Interviewer: What chemical problem does this site pose for an antibody?

Designer: The target, a phage protein from Acinetobacter, presents hydrophobic strands bordered by acidic residues and a few arginines. A binder has to cover the nonpolar surface while accommodating both kinds of charge. All structures and outcomes here are a structural model's predictions, plausible but not verified by measurement.

Interviewer: The target sequence is: MKIKEGGGMEDNKLEPTEIVRGEMGTWTHPVYSKYMNEHLENEEYVSREEWEKFRNHFGVDVVMFWMESSVNSDDWEIMMDDCDITKWDPIAPNGFFLIDINFSEDDAYAIFARNKYESEVA

The starting antibody Fv, numbered sequentially along each chain, is: VH: QVQLVQSGAEVKKPGSSVKVSCKASGYKFTSYLIHWVRQAPGQGLEWIGVIDSEDGDTAYNQKFKGRATITADKSTSTAYMELSSLRSEDTAVYYCARSRRFFGDLNRFLSVWGQGTLVTVSS VL: QIQLTQSPSSLSASVGDRVTITCSASSSVDSVYWYQQKPGKAPKAWIYKYGVLASGVPSRFSGSGSGTDYTLTISSLQPEDFATYYCQQDEDDPLTFGGGTKVEIK

Co-folded model of the target and the binder:
């Protein structure tokens, strides 16, 4: 008789997952969101040191793009005026997957991660 | 329109100082860092340092520490770079450029550049 | 500090040619940025880390590489592409740039 092991998403594993963007086009990866809530309590900004800890913890490379630098100015103005980035479809670099697409105070951004080969972080 | 506009060309004698201005417009000044980069005639690009326009914190290339002073005035959306004890090898075009302030150092892409300020140091 | 060495320092090519320029780092970096500079003008932001093009950059441009070795490729050179290209690292301070590669008309 084969015993079936219970399964669930591992908290230390940052992997591509289904992206279901909200009504305004925002989305945050659940593992990324959990980590940021637990490690950056009461901080408004992610420091260089905190990004290093994040990259080491998950064994990933990270890159981000600002919408203003990614789309033409007319499209940017419309999306920011409407508070709706559903039409922005940022292209992941080769091997990267989306972990955050959201508004900032005066722009919108997308953050991508990629698993490193032979990462030092388990 | 996002723009960085720099002060005009300067001719200086060795041993003197120069102060170059960089006025920002068309964006929220305090959301960006202002970098200073120079280019000697026929040469490549050399980073001098950076200022956080929100809190005034600076970092310098060690080569220029003690001679370069970078400041910012939030009320006029203007950054300044002063280089003292000028020598002939300081002859270059001096550029200001911006990178995004938030998310630490994830992206230090110099997204917008000023037009450059030629500083000539000769006796 | 991390030194970036670009090669070649200059090259001559014809419209329609495939052009590849390289950027080698003195120690490993996570990626490099690229800038385009035309004579008498400031550099322009051109390619983000991991080869993502800045707004308005034509799709004939690409960036690739890992570790210490990076390339910028133009698949079919156009008249407006004749310029000098610089790579940049942000892995460590000071920020450093490659020496540049001038692409000239043949």
């Amino acid at each position: 008789m084969k015993i079936k092991e219970g399964g669930g998403m591992e908290d230390n594993k940052l992997e591509p997952t289904e992206i279901v963007r909200g009504e305004m086009g925002t989305w945050t990866h659940p593992v990324y969101s959990k980590y940021m809530n637990e490690h950056l309590e009461n901080e408004e900004y992610v420091s260089r040191e905190e990004w290093e800890k994040f990259r080491n913890h998950f064994g990933v490379d990270v890159v981000m793009f600002w919408m203003e630098s990614s789309v033409n100015s007319d499209d940017w103005e419309i999306m920011m005026d409407d508070c709706d980035i559903t039409k922005w479809d940022p292209i992941a670099p080769n091997g990267f997957f989306l972990i955050d697409i959201n508004f900032s105070e005066d722009d919108a951004y997308a953050i991508f991660a990629r698993n490193k080969y032979e990462s030092e972080v388990a | 329109q996002v723009q960085l506009v720099q002060s005009g060309a300067e001719v200086k004698k060795p041993g003197s100082s120069v102060k170059v201005s960089c006025k920002a417009s068309g964006y929220k000044f305090t959301s960006y860092l202002i970098h200073w980069v120079r280019q000697a005639p026929g040469q490549g690009l050399e980073w001098i340092g950076v200022i956080d326009s929100e809190d005034g914190d600076t970092a310098y290339n060690q080569k220029f520490k003690g001679r370069a002073t970078i400041t910012a005035d939030k009320s006029t959306s203007t950054a300044y770079m002063e280089l003292s004890s000028l020598r002939s090898e300081d002859t270059a075009v001096y550029y200001c450029a911006r990178s995004r302030r938030f998310f630490g150092d994830l992206n230090r892409f110099l997204s917008v550049w000023g037009q450059g300020t030629l500083v000539t140091v000769s006796s | 500090q991390i030194q970036l060495t670009q090669s070649p320092s200059s090259l001559s090519a014809s419209v329609g040619d495939r052009v590849t320029i390289t950027c080698s780092a003195s120690s490993s970096v996570d990626s490099v940025y690229w800038y385009q500079q035309k004579p008498g003008k400031a550099p322009k932001a051109w390619i983000y880390k991991y080869g993502v093009l800045a707004s308005g950059v034509p799709s004939r441009f690409s960036g690739s590489g890992s570790g210490t070795d990076y390339t910028l490729t133009i698949s079919s050179l156009q008249p407006e592409d004749f310029a000098t290209y610089y790579c940049q690292q942000d892995e460590d301070d000071p920020l450093t740039f490659g020496g540049g590669t001038k692409v000239e008309i043949k």

What does VH R108Y do in CDR-H3?

Designer: It leaves predicted binding about the same. VH Arg108 sits near target Arg48, positive against positive. Tyrosine removes that repulsion but finds no lasting contact, and the backbone hydrogen bond from VL Glu91 to target Arg48 disappears. The starting sequence remains the working design.

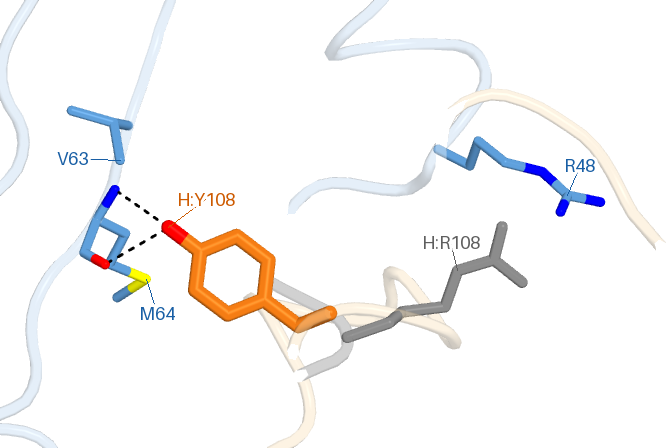
VH R108Y near target Arg48, Val63 and Met64, with the old side chain gray, the new one orange and target residues blue. These views use one predicted model apiece and draw its polar contacts as dashes; some don't hold up in repeat predictions, and the text doesn't count them.

Interviewer: And VL D90Q, in CDR-L3?

Designer: It comes out level in the prediction and is not kept. Unlike the aspartate, VL Gln90 makes a backbone hydrogen bond with target Arg48. VH Arg100 and Phe102 also gain contacts, but VH Ser31 loses its hydrogen bond to target Asp106. Extra contacts need not add up to an advantage.

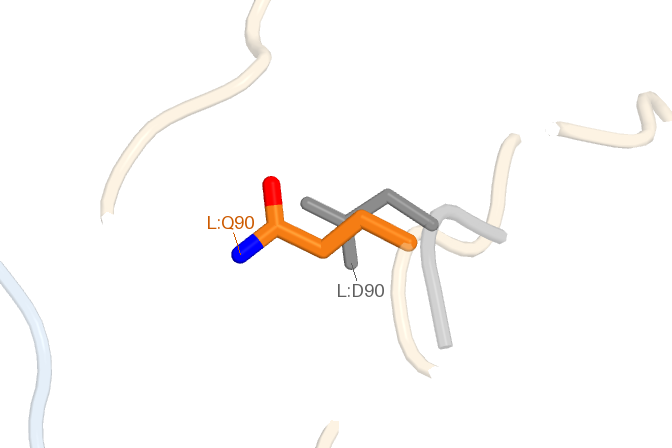
VL D90Q, with no target residue close enough to be drawn.

Interviewer: What about VL Y50I, in CDR-L2?

Designer: That is predicted to diminish binding, so the tyrosine stays. VL Tyr50 rests against target Val63, Pro93, Phe96 and Arg114, whereas the isoleucine design cannot be placed reliably. A broad aromatic ring probably spans this patch better than a shorter, branched side chain.

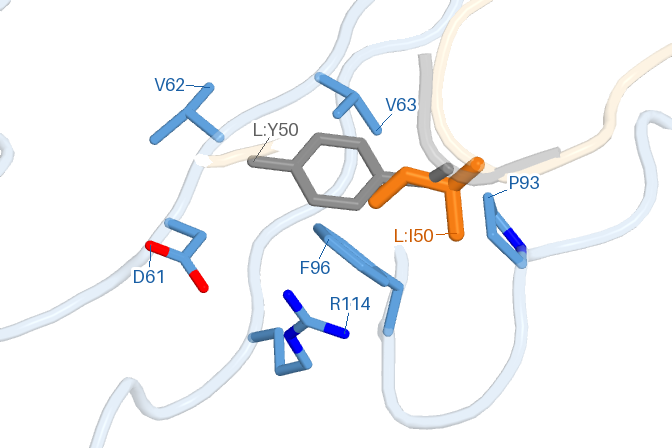
VL Y50I beside target Val63, Pro93, Phe96 and Arg114.

Interviewer: How does VH F103G/VL D30E fare?

Designer: It is expected to be a stronger binder and becomes the working design. In CDR-H3, VH Phe103 lies against target Met64, Trp66 and Tyr109. Glycine only grazes the target, but neighbouring VH Phe102 now reaches target Met64 and Tyr109, perhaps because the loop has more freedom. In CDR-L1, VL Glu30 approaches the like charge of target Asp61, where the aspartate has no stable contact. That looks unhelpful, but neither mutation can be credited alone.

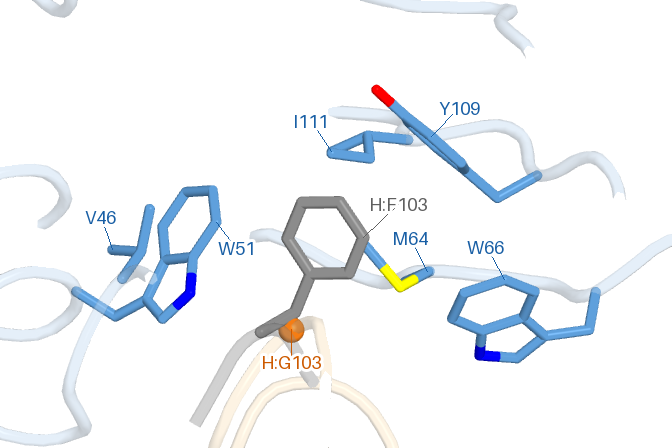
VH F103G among target Val46, Trp51, Met64, Trp66 and Tyr109.

Interviewer: What happens with VH R108E/S111N, both in CDR-H3?

Designer: Predicted binding hardly moves, and neither is retained. VH Glu108 turns the repulsion with target Arg48 into a salt bridge, while VH Asn111 brushes target Ser69 much as serine does. VL Tyr48 also gains a hydrogen bond to that target serine. The cost of stripping water from charged groups may offset the new attraction.

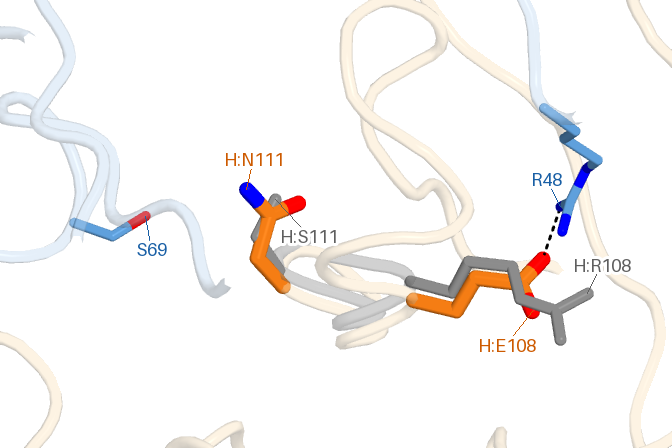
VH R108E/S111N with target Arg48 and Ser69.

Interviewer: And VL E30F/Y50A?

Designer: This design comes out behind in the prediction and is dropped. Phenylalanine removes the negative charge near target Asp61, and alanine removes the ring lying against target Val63, Pro93 and Phe96. No dependable bound structure emerges. Loss of the ring is the likelier cause, given VL Y50I, though the effects are not separated.

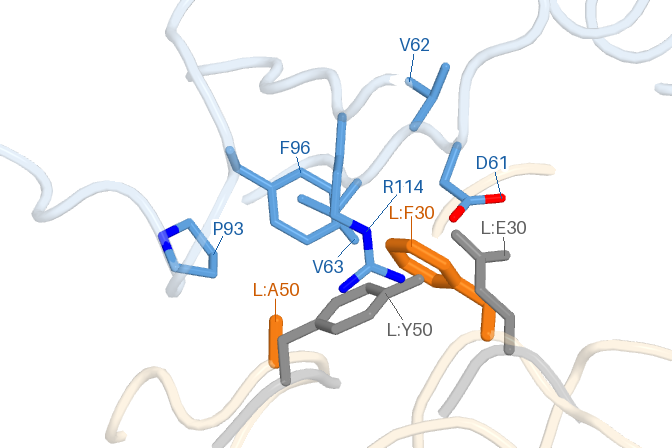
VL E30F/Y50A near target Asp61, Val63, Pro93 and Phe96.

Interviewer: What does VH N107Q change in CDR-H3?

Designer: It is expected to bind about as well as the working design, which stays. Both amides hydrogen-bond to the backbone of target Met64, and the longer glutamine also leans against that residue. VL Tyr48 gains a hydrogen bond to target Ser69, again without evident benefit.

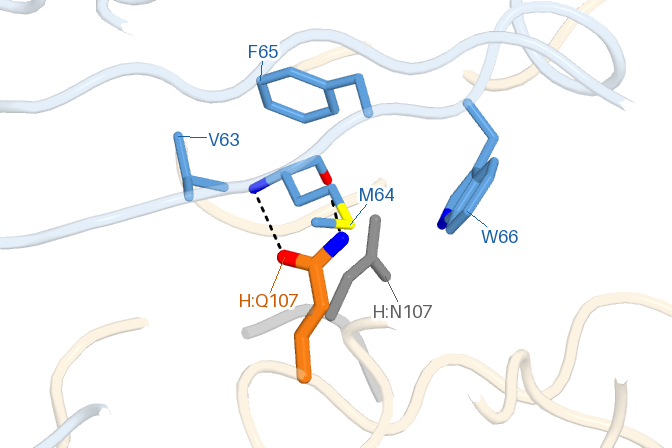
VH N107Q alongside target Val63, Met64, Phe65 and Trp66.

Interviewer: How about VH R108A/VL Y50L?

Designer: It is expected to be a much weaker binder and is set aside. Alanine removes the positive charge near target Arg48, and leucine replaces the ring on the target's Pro93 patch. The new contacts are too uncertain to describe. Other replacements of VH Arg108 are tolerated, so suspicion falls on leucine, which is hydrophobic but lacks a flat face. The alanine could still contribute.

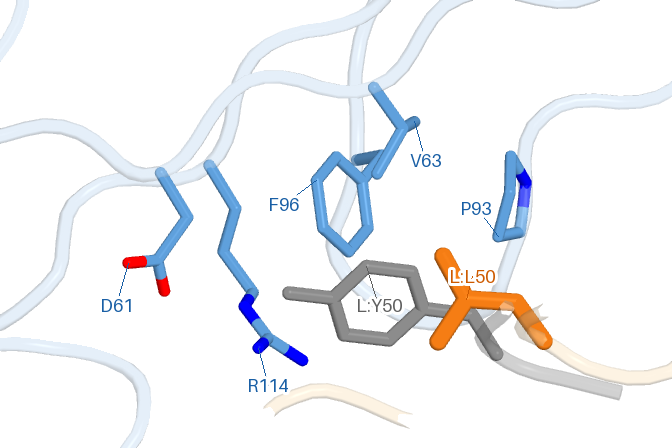
VL Y50L beside target Val63, Pro93, Phe96 and Arg114.

Interviewer: What is the outcome for VH G103V/VL K49F?

Designer: The pair is predicted to diminish binding and is not adopted. In the working design, VH Gly103 skims target Val46, Trp51 and Met64, and VL Lys49 in CDR-L2 lies against target Val63. The variant has no trustworthy placement. Valine might restrict the loop, or phenylalanine might crowd its neighbours, but the contacts cannot settle it.

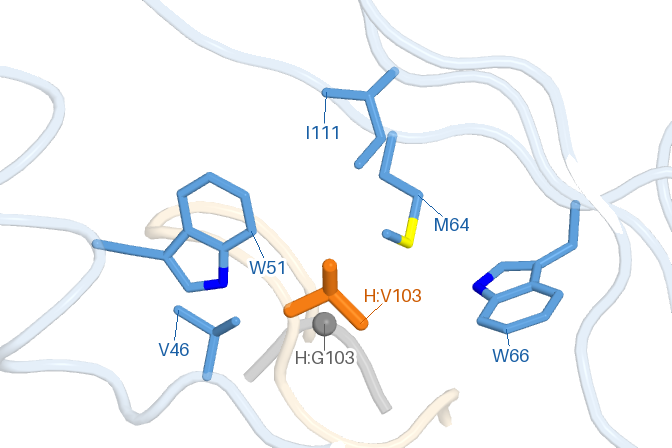
VH G103V, laid onto the earlier design's pose, near target Val46, Trp51 and Met64.

Interviewer: And VH Y32R/VL Y50I?

Designer: It falls far behind in the prediction, so the working design stands. VH Tyr32, in CDR-H1, lightly contacts target Glu68 and Asp106. Arginine might seem suited to those acids, but paired with the loss of the VL Tyr50 ring it yields no reliable complex. The drop exceeds that for VL Y50I alone, which may implicate the arginine, although the parent designs also differ.

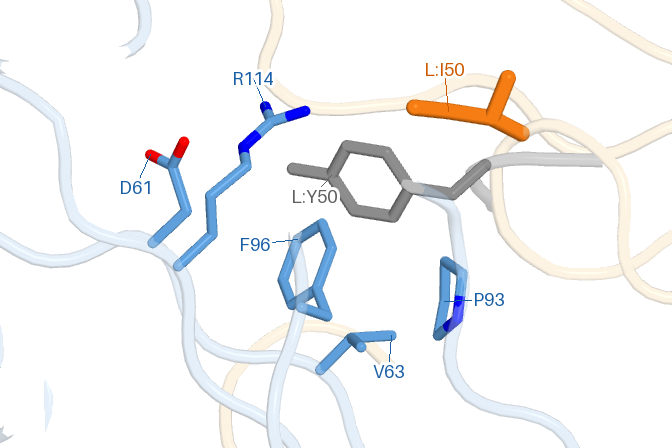
VL Y50I, laid onto the earlier design's pose, with target Val63, Pro93 and Phe96.

Interviewer: What does VH N107S do?

Designer: It makes little difference to predicted binding, and asparagine stays. The shorter serine gives up the hydrogen bond to the backbone of target Met64 and only just reaches that residue, while VL Tyr48 gains one to target Ser69. Together with the glutamine result, this suggests some latitude among polar side chains here.

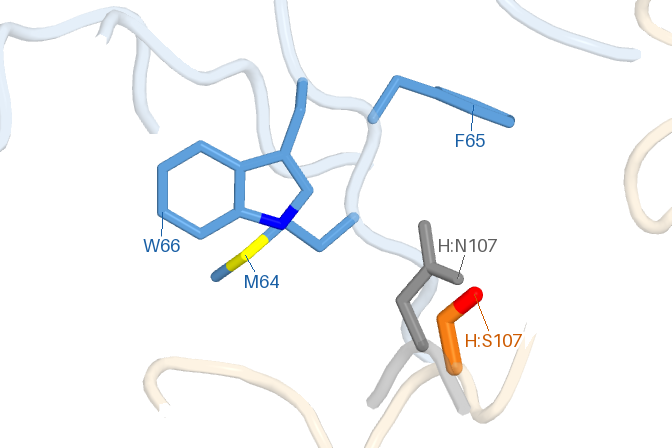
VH N107S next to target Met64, Phe65 and Trp66.

Interviewer: What about VL A54I, in CDR-L2?

Designer: It is predicted to boost binding greatly and joins the working design. Its own contacts do not explain why, since alanine and isoleucine both merely brush target Ser69. Elsewhere, VL Tyr48 settles against target Met64 and hydrogen-bonds to its backbone, and VH Tyr32 gains a hydrogen bond to target Asp106. VH Asp105 loses a salt bridge with target Arg55. The bulkier side chain may alter how the antibody sits on the strand.

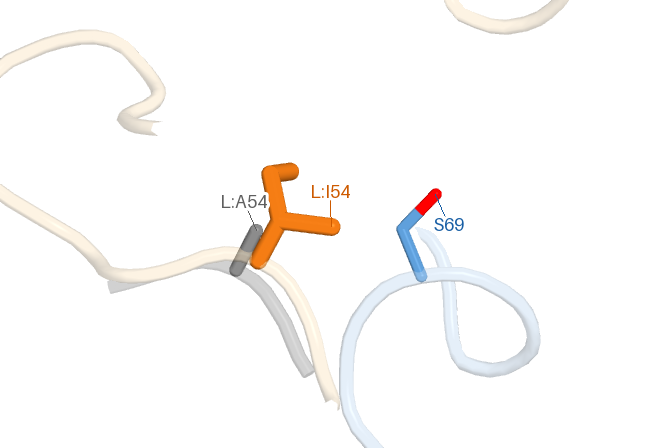
VL A54I beside target Ser69.

Interviewer: How does VH Y32V compare?

Designer: It finishes roughly even in the prediction and is not carried forward. Valine has no hydroxyl to bond with target Asp106 and holds no regular contact. VH Ser31 takes up a hydrogen bond to that same aspartate, which may compensate, and VH Asn107 gains packing against target Met64.

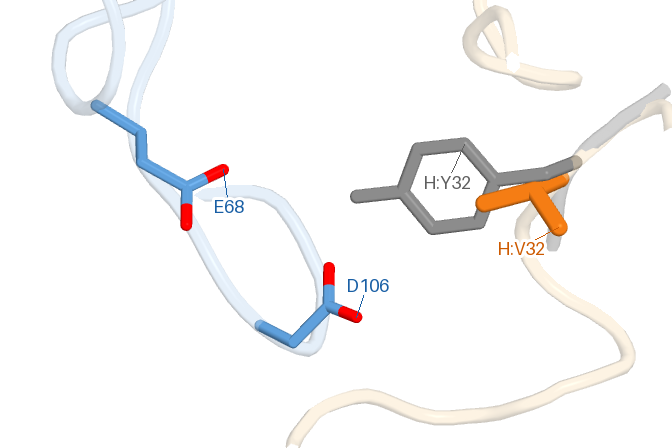
VH Y32V with target Glu68 and Asp106.

Interviewer: And VH R98N, in CDR-H3?

Designer: This is expected to be a weaker binder, so arginine is retained. VH Arg98 forms a salt bridge with target Glu68, while the short, neutral asparagine makes no persistent contact. VH Tyr32 and Arg100 also lose their bonds to target Asp106, and VH Arg100 stops packing against target Asp107. The long, positive side chain seems to support a wider network along this acidic edge.

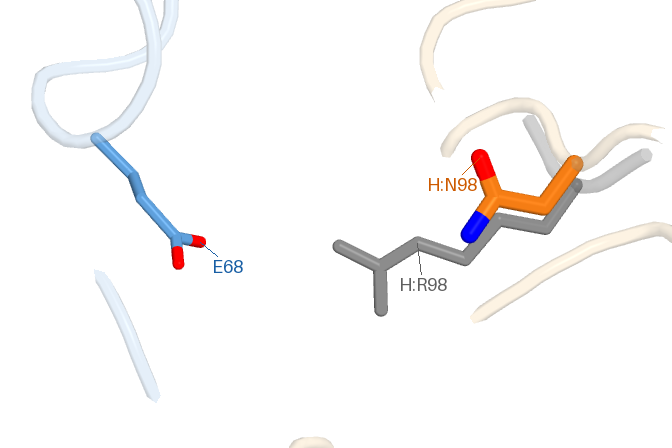
VH R98N near target Glu68.

Interviewer: What happens with VL V52I, in CDR-L2?

Designer: It comes out ahead in the prediction and becomes the working design. Valine contacts target Phe65, while isoleucine, one carbon larger, reaches target Pro93 too. VL Ile54 now also meets target Phe65. Fuller hydrophobic coverage apparently outweighs the contacts that VH Lys28, Arg100 and Phe102 lose with target Glu105, Asp106 and Tyr109, respectively.

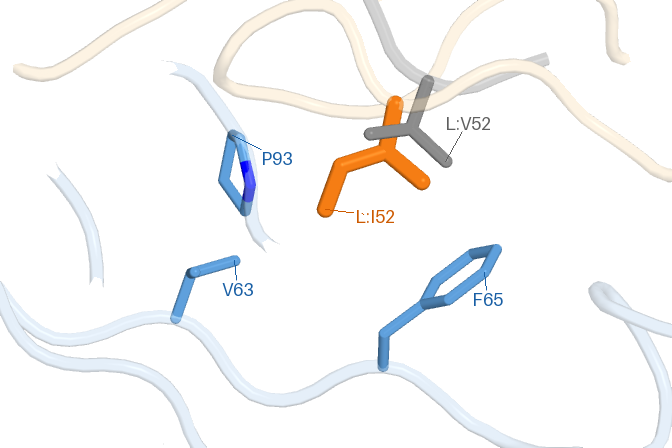
VL V52I among target Val63, Phe65 and Pro93.

Interviewer: And VH D105F, in CDR-H3?

Designer: Predicted binding is essentially unchanged, so aspartate stays. VH Asp105 lies against target Arg48 and hydrogen-bonds to its backbone. Phenylalanine instead nestles against target Trp51, Val62 and Met64, which looks like an even trade of polar contact for nonpolar packing.

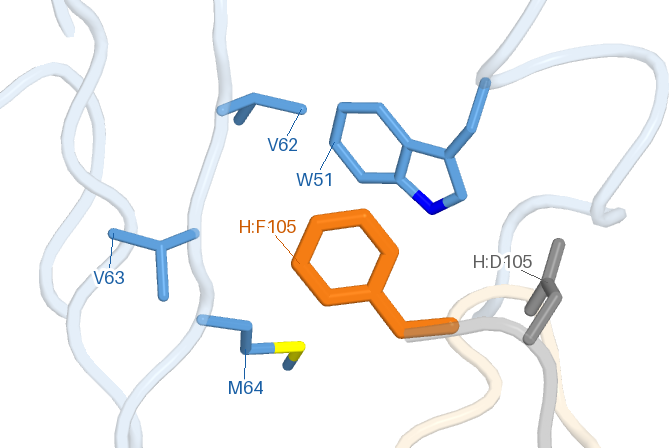
VH D105F, with the old binder laid onto the new pose, near target Trp51, Val62 and Met64.

Interviewer: Which design is best overall?

Designer: The one carrying VH F103G and VL D30E/V52I/A54I. It is expected to be a much stronger binder than the start, with moderate confidence in its modelled interface. Its sequence is: VH: QVQLVQSGAEVKKPGSSVKVSCKASGYKFTSYLIHWVRQAPGQGLEWIGVIDSEDGDTAYNQKFKGRATITADKSTSTAYMELSSLRSEDTAVYYCARSRRFGGDLNRFLSVWGQGTLVTVSS VL: QIQLTQSPSSLSASVGDRVTITCSASSSVESVYWYQQKPGKAPKAWIYKYGILISGVPSRFSGSGSGTDYTLTISSLQPEDFATYYCQQDEDDPLTFGGGTKVEIK

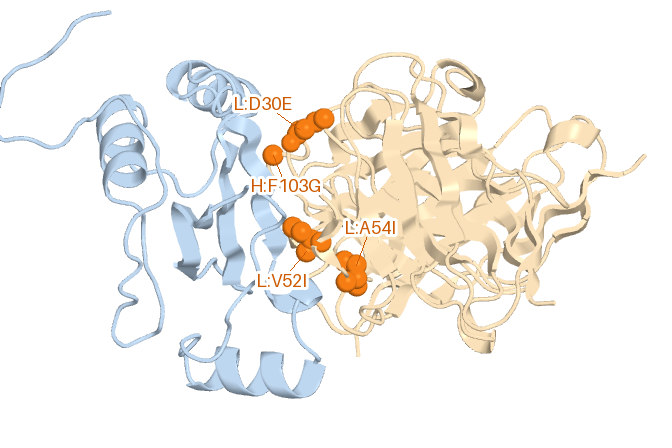
The whole final complex, with the target pale blue, the binder pale orange and side chains that differ from the start as orange spheres.

Interviewer: So what does this target want from a binder?

Designer: The predictions favor close hydrophobic coverage of target Val63, Phe65, Pro93 and Phe96 by CDR-L2. That means the aromatic ring of VL Tyr50, with isoleucines at VL positions 52 and 54. Beside them, framework residue VL Tyr48 bonds to the backbone of target Met64, and VL Ser55 to the backbones of target Ser69 and Val71.

Along the acidic edge, they favor positive side chains, especially VH Arg98 against target Glu68. VH Arg100 and Lys28 also form salt bridges, though no mutation tests them. In CDR-H3, VH Phe102 covers target Tyr45, Met64 and Trp66, and the neighbouring VH Gly103 is favored, at least in combination with VL Glu30.

The changes to avoid are replacing VL Tyr50 with an aliphatic residue, exchanging VH Arg98 for a short neutral one, and combining VH G103V with VL K49F. The substitutions at VH positions 105, 107 and 108 offer no predicted gain, even where they add packing or a salt bridge.